The target is Si:ch211-66k16.27, a protein from the fish group Otomorpha, or possibly one domain of it. Its binding site combines the N-terminus with nearby helices and a short loop, mixing hydrophobic and charged side chains.

Target sequence: ATFSLREKAQFVDKNYAALIQKVSSVMAIADELKNKGMIHEEKYSEIRAEQTNQGKMRMLFEALNSGGDRVKNDFYYALRDHEPYLFKDLGT

Starting minibinder, 73 residues: LTERRLDRIFRDLRRALDFDEDGREFVRDALRFLKRRVRRNGPDSEDDRRVARGWLRNFIDDDDLYRRFARAV

Predicted complex (target, then binder):
Amino acid sequence: ATFSLREKAQFVDKNYAALIQKVSSVMAIADELKNKGMIHEEKYSEIRAEQTNQGKMRMLFEALNSGGDRVKNDFYYALRDHEPYLFKDLGT
Amino acid sequence: LTERRLDRIFRDLRRALDFDEDGREFVRDALRFLKRRVRRNGPDSEDDRRVARGWLRNFIDDDDLYRRFARAV
């Protein structure tokens, strides 16, 4: 099998608006990214401080864009694990 | 979980999957990150095992292959 960062990053970028609107497990996803060293503690705290899922997700996307393809790849798999139905819907 | 075991797991990972240049660099960085944790925390950290399995999930899309690698952690 072939591993490609670009395909996963493109999936994440393509679905920006839907992810902002629909992801509810934002903190579970952010926890995974932080524990893997993918987002810094400061950004994690900013995400946690947001009062709504949409606000949290907007802040998380700032981290994804800053971290680039590697962080987006990590988010892709975290999304699949924590939001499997949304993930399947977006992939159709 | 030891540095030696991480080296073996990641060697097997590189043999099992076809990585491009960016992917190989990402794998190398993951291994370096995990070895720092194990060096700091010793071989008995369940948190480090959990983090290692999380990194393997970044590389392995196939569930059966993932479970094989995760079991080795």
């Amino acid at each position: 099998a072939t591993f490609s960062l670009r395909e996963k990053a493109q999936f994440v970028d393509k679905n920006y608006a839907a992810l902002i609107q629909k992801v509810s497990s934002v903190m579970a996803i952010a926890d995974e990214l932080k524990n893997k060293g993918m987002i810094h503690e400061e950004k994690y705290s900013e995400i946690r401080a947001e009062q709504t899922n949409q606000g949290k997700m907007r802040m998380l996307f700032e981290a994804l864009n800053s971290g680039g393809d590697r962080v987006k790849n990590d988010f892709y798999y975290a999304l699949r694990d924590h939001e499997p139905y949304l993930f399947k819907d977006l992939g159709t | 979980l030891t540095e030696r075991r991480l080296d073996r797991i990641f060697r097997d990972l590189r043999r099992a999957l076809d990585f491009d240049e960016d992917g190989r660099e990402f794998v190398r960085d993951a291994l370096r990150f995990l070895k720092r944790r194990v060096r700091r925390n010793g071989p008995d950290s369940e948190d480090d095992r959990r983090v290692a399995r999380g990194w393997l999930r970044n590389f392995i899309d196939d569930d059966d292959l993932y479970r094989r690698f995760a079991r080795a952690v």

Every structure and outcome here reflects a computational prediction of the interface, not a laboratory measurement. Each design is made from the reference, the best binder so far, and compared with it.

Do V51N and W55Q give better predicted affinity than the starting binder has? No, predicted affinity is poorer. In the binder's third helix, W55 rests against target K36 and M38, while V51 grazes target N35. The variant cannot be placed reliably, perhaps because two polar amides replace a hydrophobic surface.

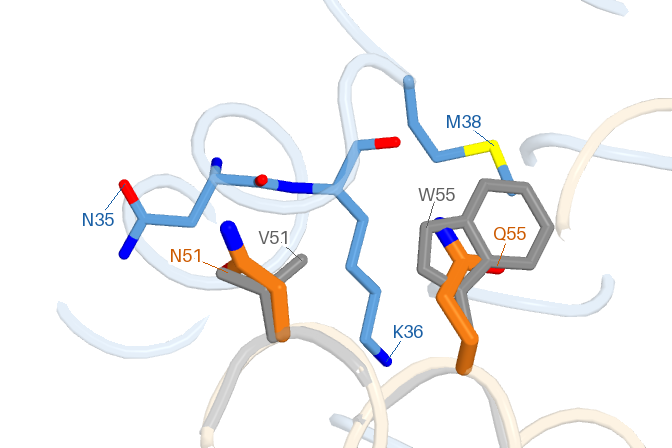
W55Q and V51N are overlaid on the earlier pose, with old side chains gray, new ones orange and target N35, K36 and M38 blue. Only one of the repeated predictions is pictured each time, with dashes for its possible hydrogen bonds; a bond that most other predictions lack is treated as absent in the text.

Would the G54L, R57W, D61E variant be expected to bind better or worse than the reference? Worse. The backbone of binder G54 hydrogen-bonds to target K36, and target R80 lies near the like-charged binder R57 while pairing with binder D61. Removing that repulsion sounds helpful, but no dependable pose emerges to show what goes amiss.

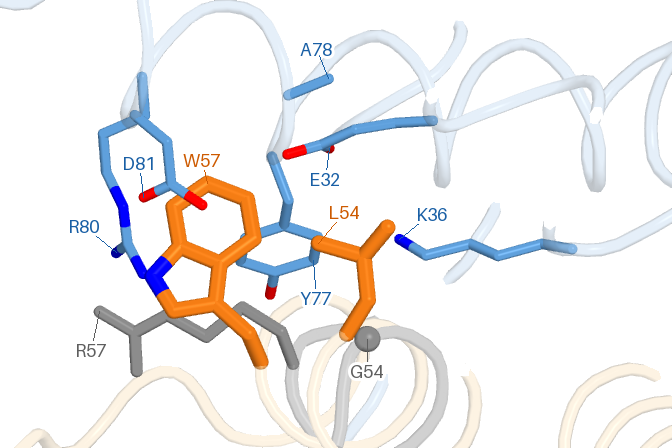
R57W and G54L are overlaid on the earlier pose near target E32, K36, Y77 and R80.

Is the F26A, F33R variant predicted to bind more strongly? No, it is predicted to bind more weakly. In the binder's second helix, F26 nestles among target F3, L5, M38 and R70, and F33 covers target K36 and G37. Losing both rings probably strips away packing, and the binder's placement becomes uncertain.

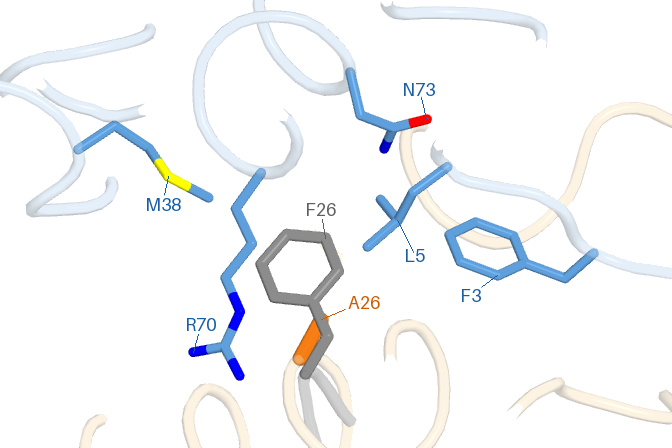
F26A is overlaid on the earlier pose among target F3, L5, M38 and R70.

Does modelled binding rise after F33E and D61E? No, it falls. A carboxylate replaces the binder ring lying against target K36 and G37, and the loop acid paired with target R80 lengthens. Either could disturb the fit, and there is no trustworthy pose to distinguish them.

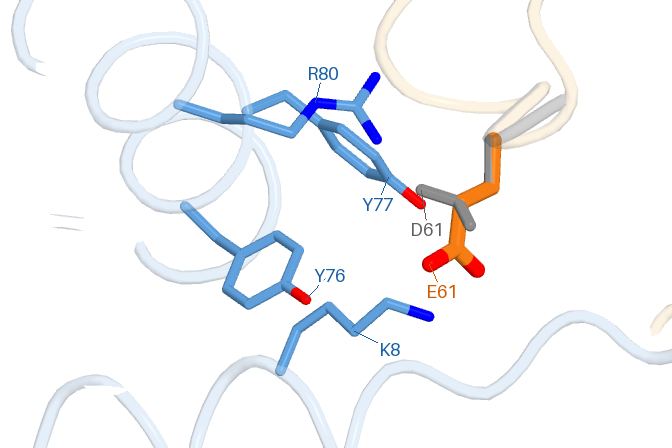
D61E is overlaid on the earlier pose beside target K8, Y77 and R80.

Might D18I, F33G and G54E leave the target more firmly bound in the prediction? No, less firmly. Binder D18 hydrogen-bonds to target A1 and F3 through its backbone, as binder G54 does to target K36, so other side chains could in principle keep those bonds. Glycine, however, removes the F33 ring and may loosen the binder's helix. The new contacts remain unresolved.

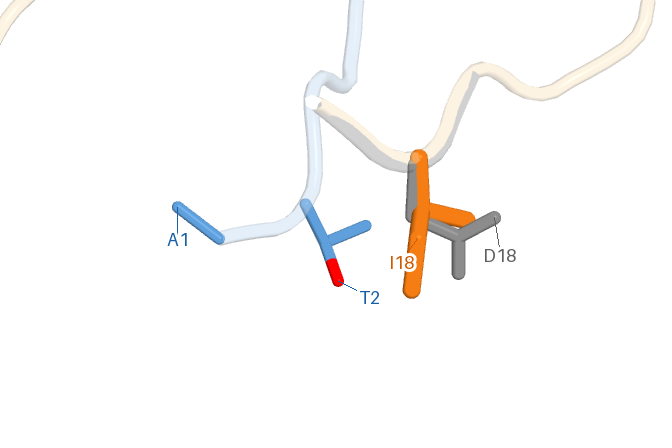
D18I is overlaid on the earlier pose next to target A1 and T2.

How does the F26D, V51L variant fare against the reference? It is predicted to fare worse. Binder V51 only brushes the target, whereas F26 fills a largely hydrophobic hollow, where aspartate would be costly to bury. That makes F26D the likelier cause, though no reliable pose confirms it.

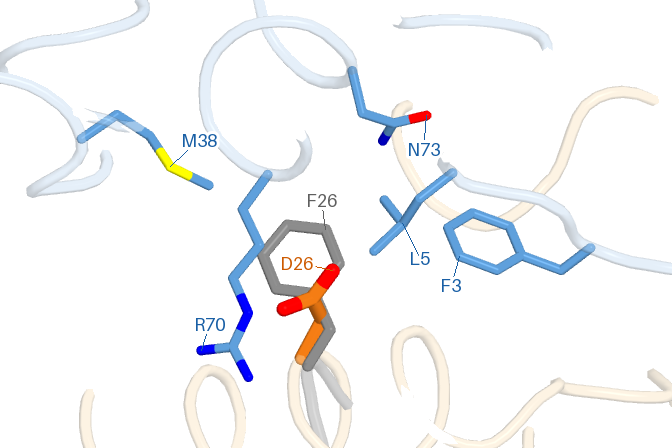
F26D is overlaid on the earlier pose among target F3, L5, M38 and R70.

Do W55F and N58S give better predicted affinity than the reference has? Yes, far better. Binder F55 keeps tryptophan's packing against target K36 and M38. Binder S58 keeps asparagine's hydrogen bonds to target K36 and D74 and adds a backbone hydrogen bond with target N73.

The smaller side chains may let the third helix settle closer, and binder V51 now meets target K36, although binder E25 loses its salt bridge to target R70 and binder F26 its packing with target F3. Both mutations carry forward, sharing the credit.

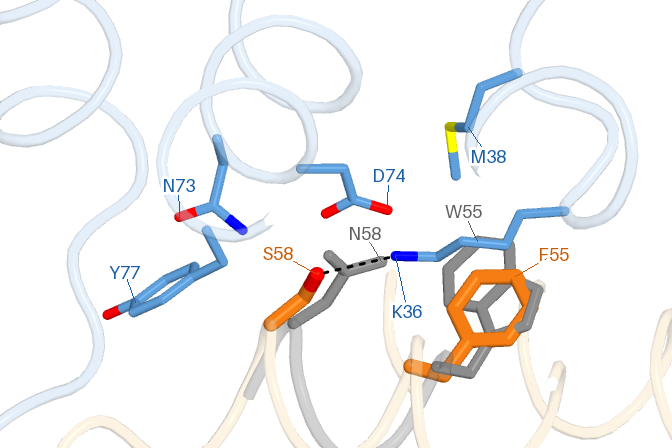
N58S and W55F are shown with target K36, M38, N73 and D74.

Would the G23E, F26Y, G54Q variant be expected to bind better or worse? Better than the reference. Where binder G23 hardly reaches target F3, E23 lies against F3 and L5 and hydrogen-bonds to the L5 backbone. Binder Y26 retains the ring packing, regains target F3 and hydrogen-bonds to target D74, a natural partner for a hydroxyl. Binder Q54 keeps its backbone bond and adds packing with target E32 and K36.

Elsewhere, binder R57 gains packing with target R80, while binder D18 loses its bond to target F3. All three mutations join the reference, their separate contributions unknown.

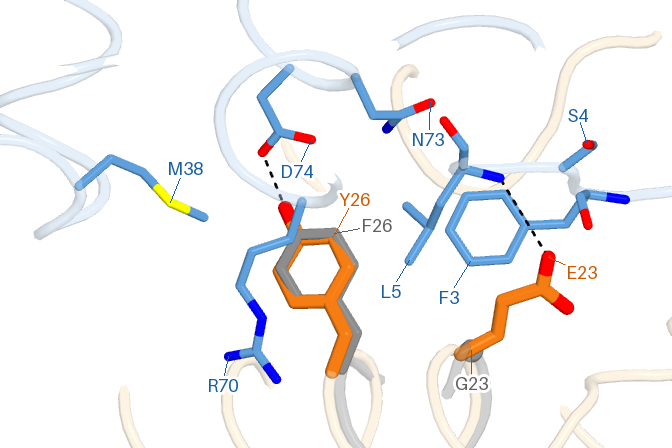
F26Y and G23E are shown with target F3, L5, M38, R70 and D74.

Is the E23Q, Y26F variant predicted to bind more strongly? No, it is predicted to bind far more weakly. Phenylalanine lacks the hydroxyl that reaches target D74, and neutral glutamine may accept a hydrogen bond from the target's L5 backbone less well than glutamate. No convincing pose remains, suggesting that at least one of these details matters.

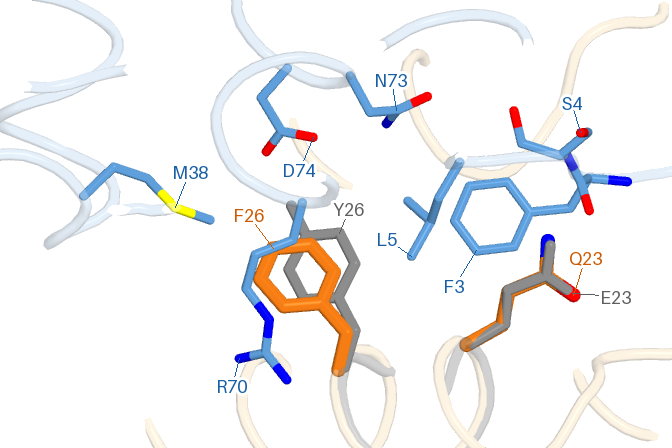
Y26F and E23Q are overlaid on the earlier pose near target F3, L5 and D74.

Does modelled binding rise after E23A and S58A? No, it falls steeply. Binder A23 still touches target F3 but lets go of L5, and binder A58 only skims the surface where serine bonds to target K36, N73 and D74. Binder D18 regains its backbone bond to target F3, apparently too little compensation.

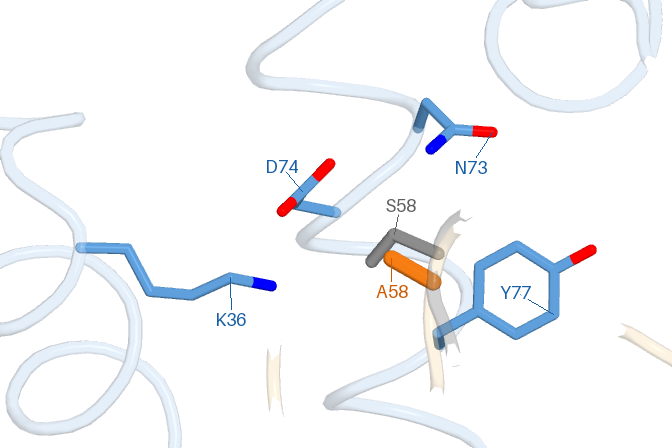
S58A is shown with target K36, N73, D74 and Y77.

Might F19Y, E25Y and D61Q leave the target more firmly bound in the prediction? No, much less firmly. In the reference, binder F19 leans on target F3, binder E25 grazes target R70, and binder D61 now hydrogen-bonds to target Y77. The added bulk or the loss of two acids near target arginines could be responsible, but the variant's pose is too uncertain to tell.

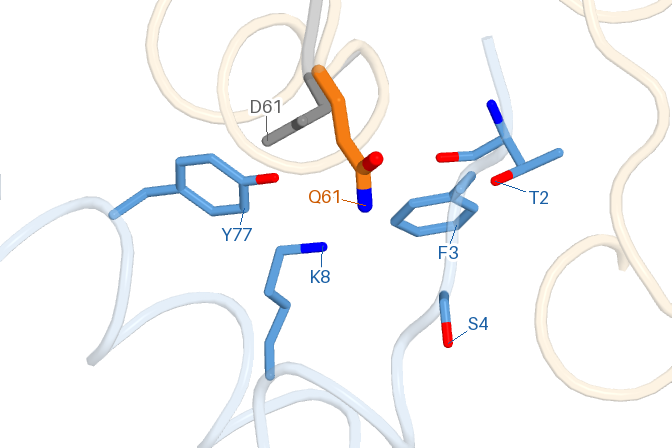
D61Q is overlaid on the earlier pose near target F3, K8 and Y77.

How does the D29N, R37A, F55M variant fare against the reference? It is predicted to fare far worse. The binder gives up the charge that pairs with target R70, the arginine that bonds to the target's N35 backbone, and the ring against target K36. With no credible placement, any of these losses could be to blame.

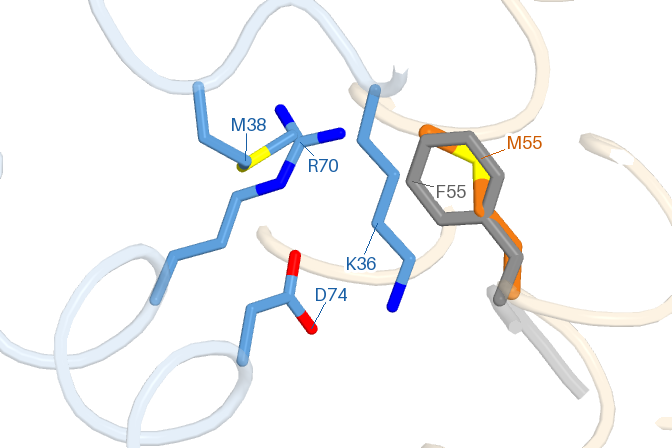
F55M is shown with target K36, M38, R70 and D74.

Do F19W, R37W and F55L give better predicted affinity than the reference has? No, far poorer. Tryptophan at binder position 19 may crowd target F3, and the binder again loses the arginine reaching target N35 and the ring beside target K36. The new contacts cannot be established.

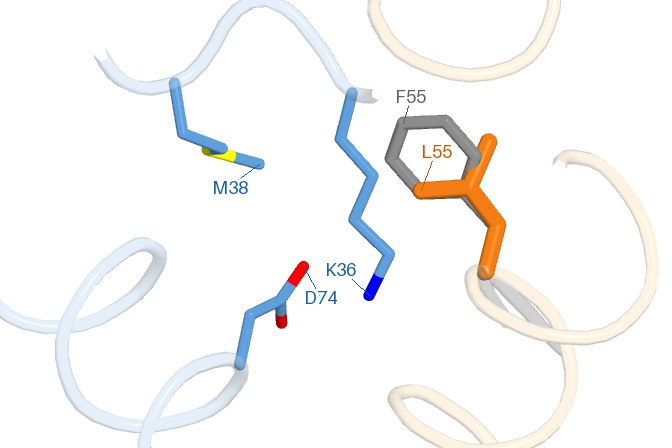
F55L is overlaid on the earlier pose beside target K36, M38 and D74.

Would the Y26F, D29E variant be expected to bind better or worse? Much worse than the reference. The binder loses its hydroxyl for target D74, the acid facing target R70 lengthens, and no firm pose results. A second setback involving Y26F points toward the hydroxyl, although neither design isolates it.

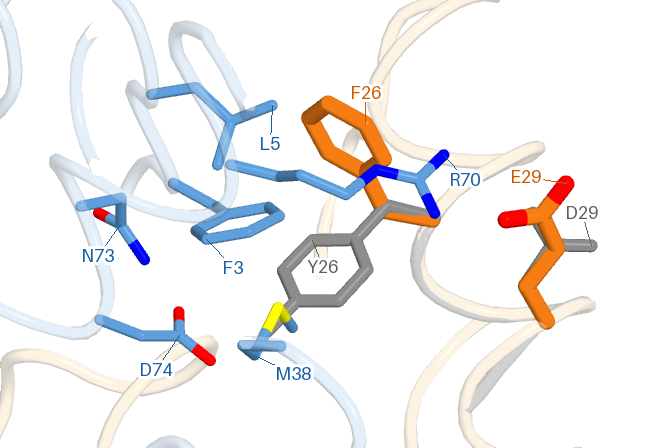
Y26F and D29E are overlaid on the earlier pose near target M38, R70 and D74.

Is the L17Q, F55W variant predicted to bind more strongly? No, it is predicted to bind far more weakly. Binder Q17 loses leucine's contact with target A1. Binder W55 reaches target M38 as well as K36, but binder Y26 loses packing with target M38 and D74, and binder E23 with target L5. The larger ring may displace the second helix, and new salt bridges from binder E25 and D61 to target R70 and K8, respectively, do not rescue the design.

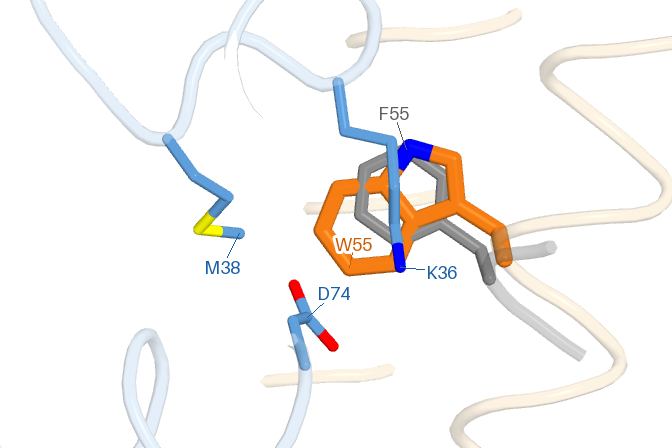
F55W is shown with target K36, M38 and D74.

Does modelled binding rise after D22E and E25D? Yes, it rises. Binder D22 has no stable target contact, whereas the longer E22 lies against target L5, despite approaching the like-charged target D69. Binder position 25 only grazes target R70 either way, and binder R57 loses its packing with target R80. The extra reach at position 22 is a plausible explanation, and both mutations are kept.

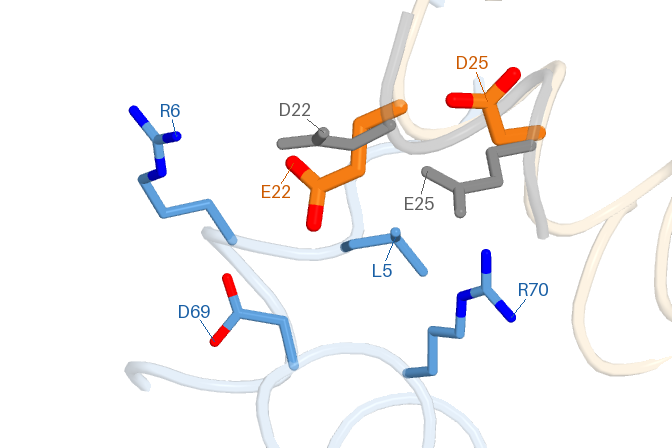
D22E and E25D are shown with target L5, R6, D69 and R70.

The best design overall carries D22E, G23E, E25D, F26Y, G54Q, W55F and N58S. It is predicted to bind far better than the start, with a confidently modelled interface.

Final sequence: LTERRLDRIFRDLRRALDFDEEERDYVRDALRFLKRRVRRNGPDSEDDRRVARQFLRSFIDDDDLYRRFARAV

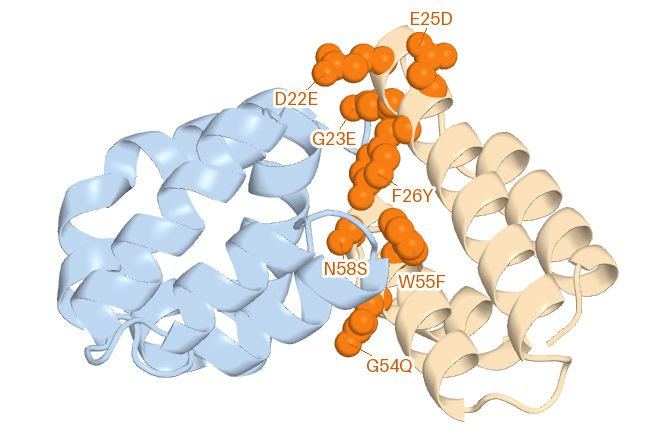
The whole final complex shows the target in pale blue and the binder in pale orange, with side chains that differ from the start as orange spheres.

The predictions favor a binder that grips this target with two helices. On the second helix, they favor tyrosine at 26, packing among target F3, L5, M38 and R70 while bonding to target D74. Glutamates at binder 22 and 23 reach target L5, with E23 bonding to the target's S4 backbone in the final model. Binder D29 pairs with target R70, binder F33 covers target N35 to G37, and binder R37 bonds to the target's N35 backbone.

On the third helix, they favor phenylalanine at 55 and glutamine at 54 against target K36, with a small, hydrogen-bonding serine at 58 for target K36, N73 and D74. Binder F19 and F59 supply rings for target F3, and binder D61 engages target Y77 and R80.

Since every design changes several residues, the cautions are inferences: avoid removing the rings at binder 26 and 33, stripping hydrogen-bonding groups from 23, 26 and 58, or replacing F55 with something bulkier or nonaromatic.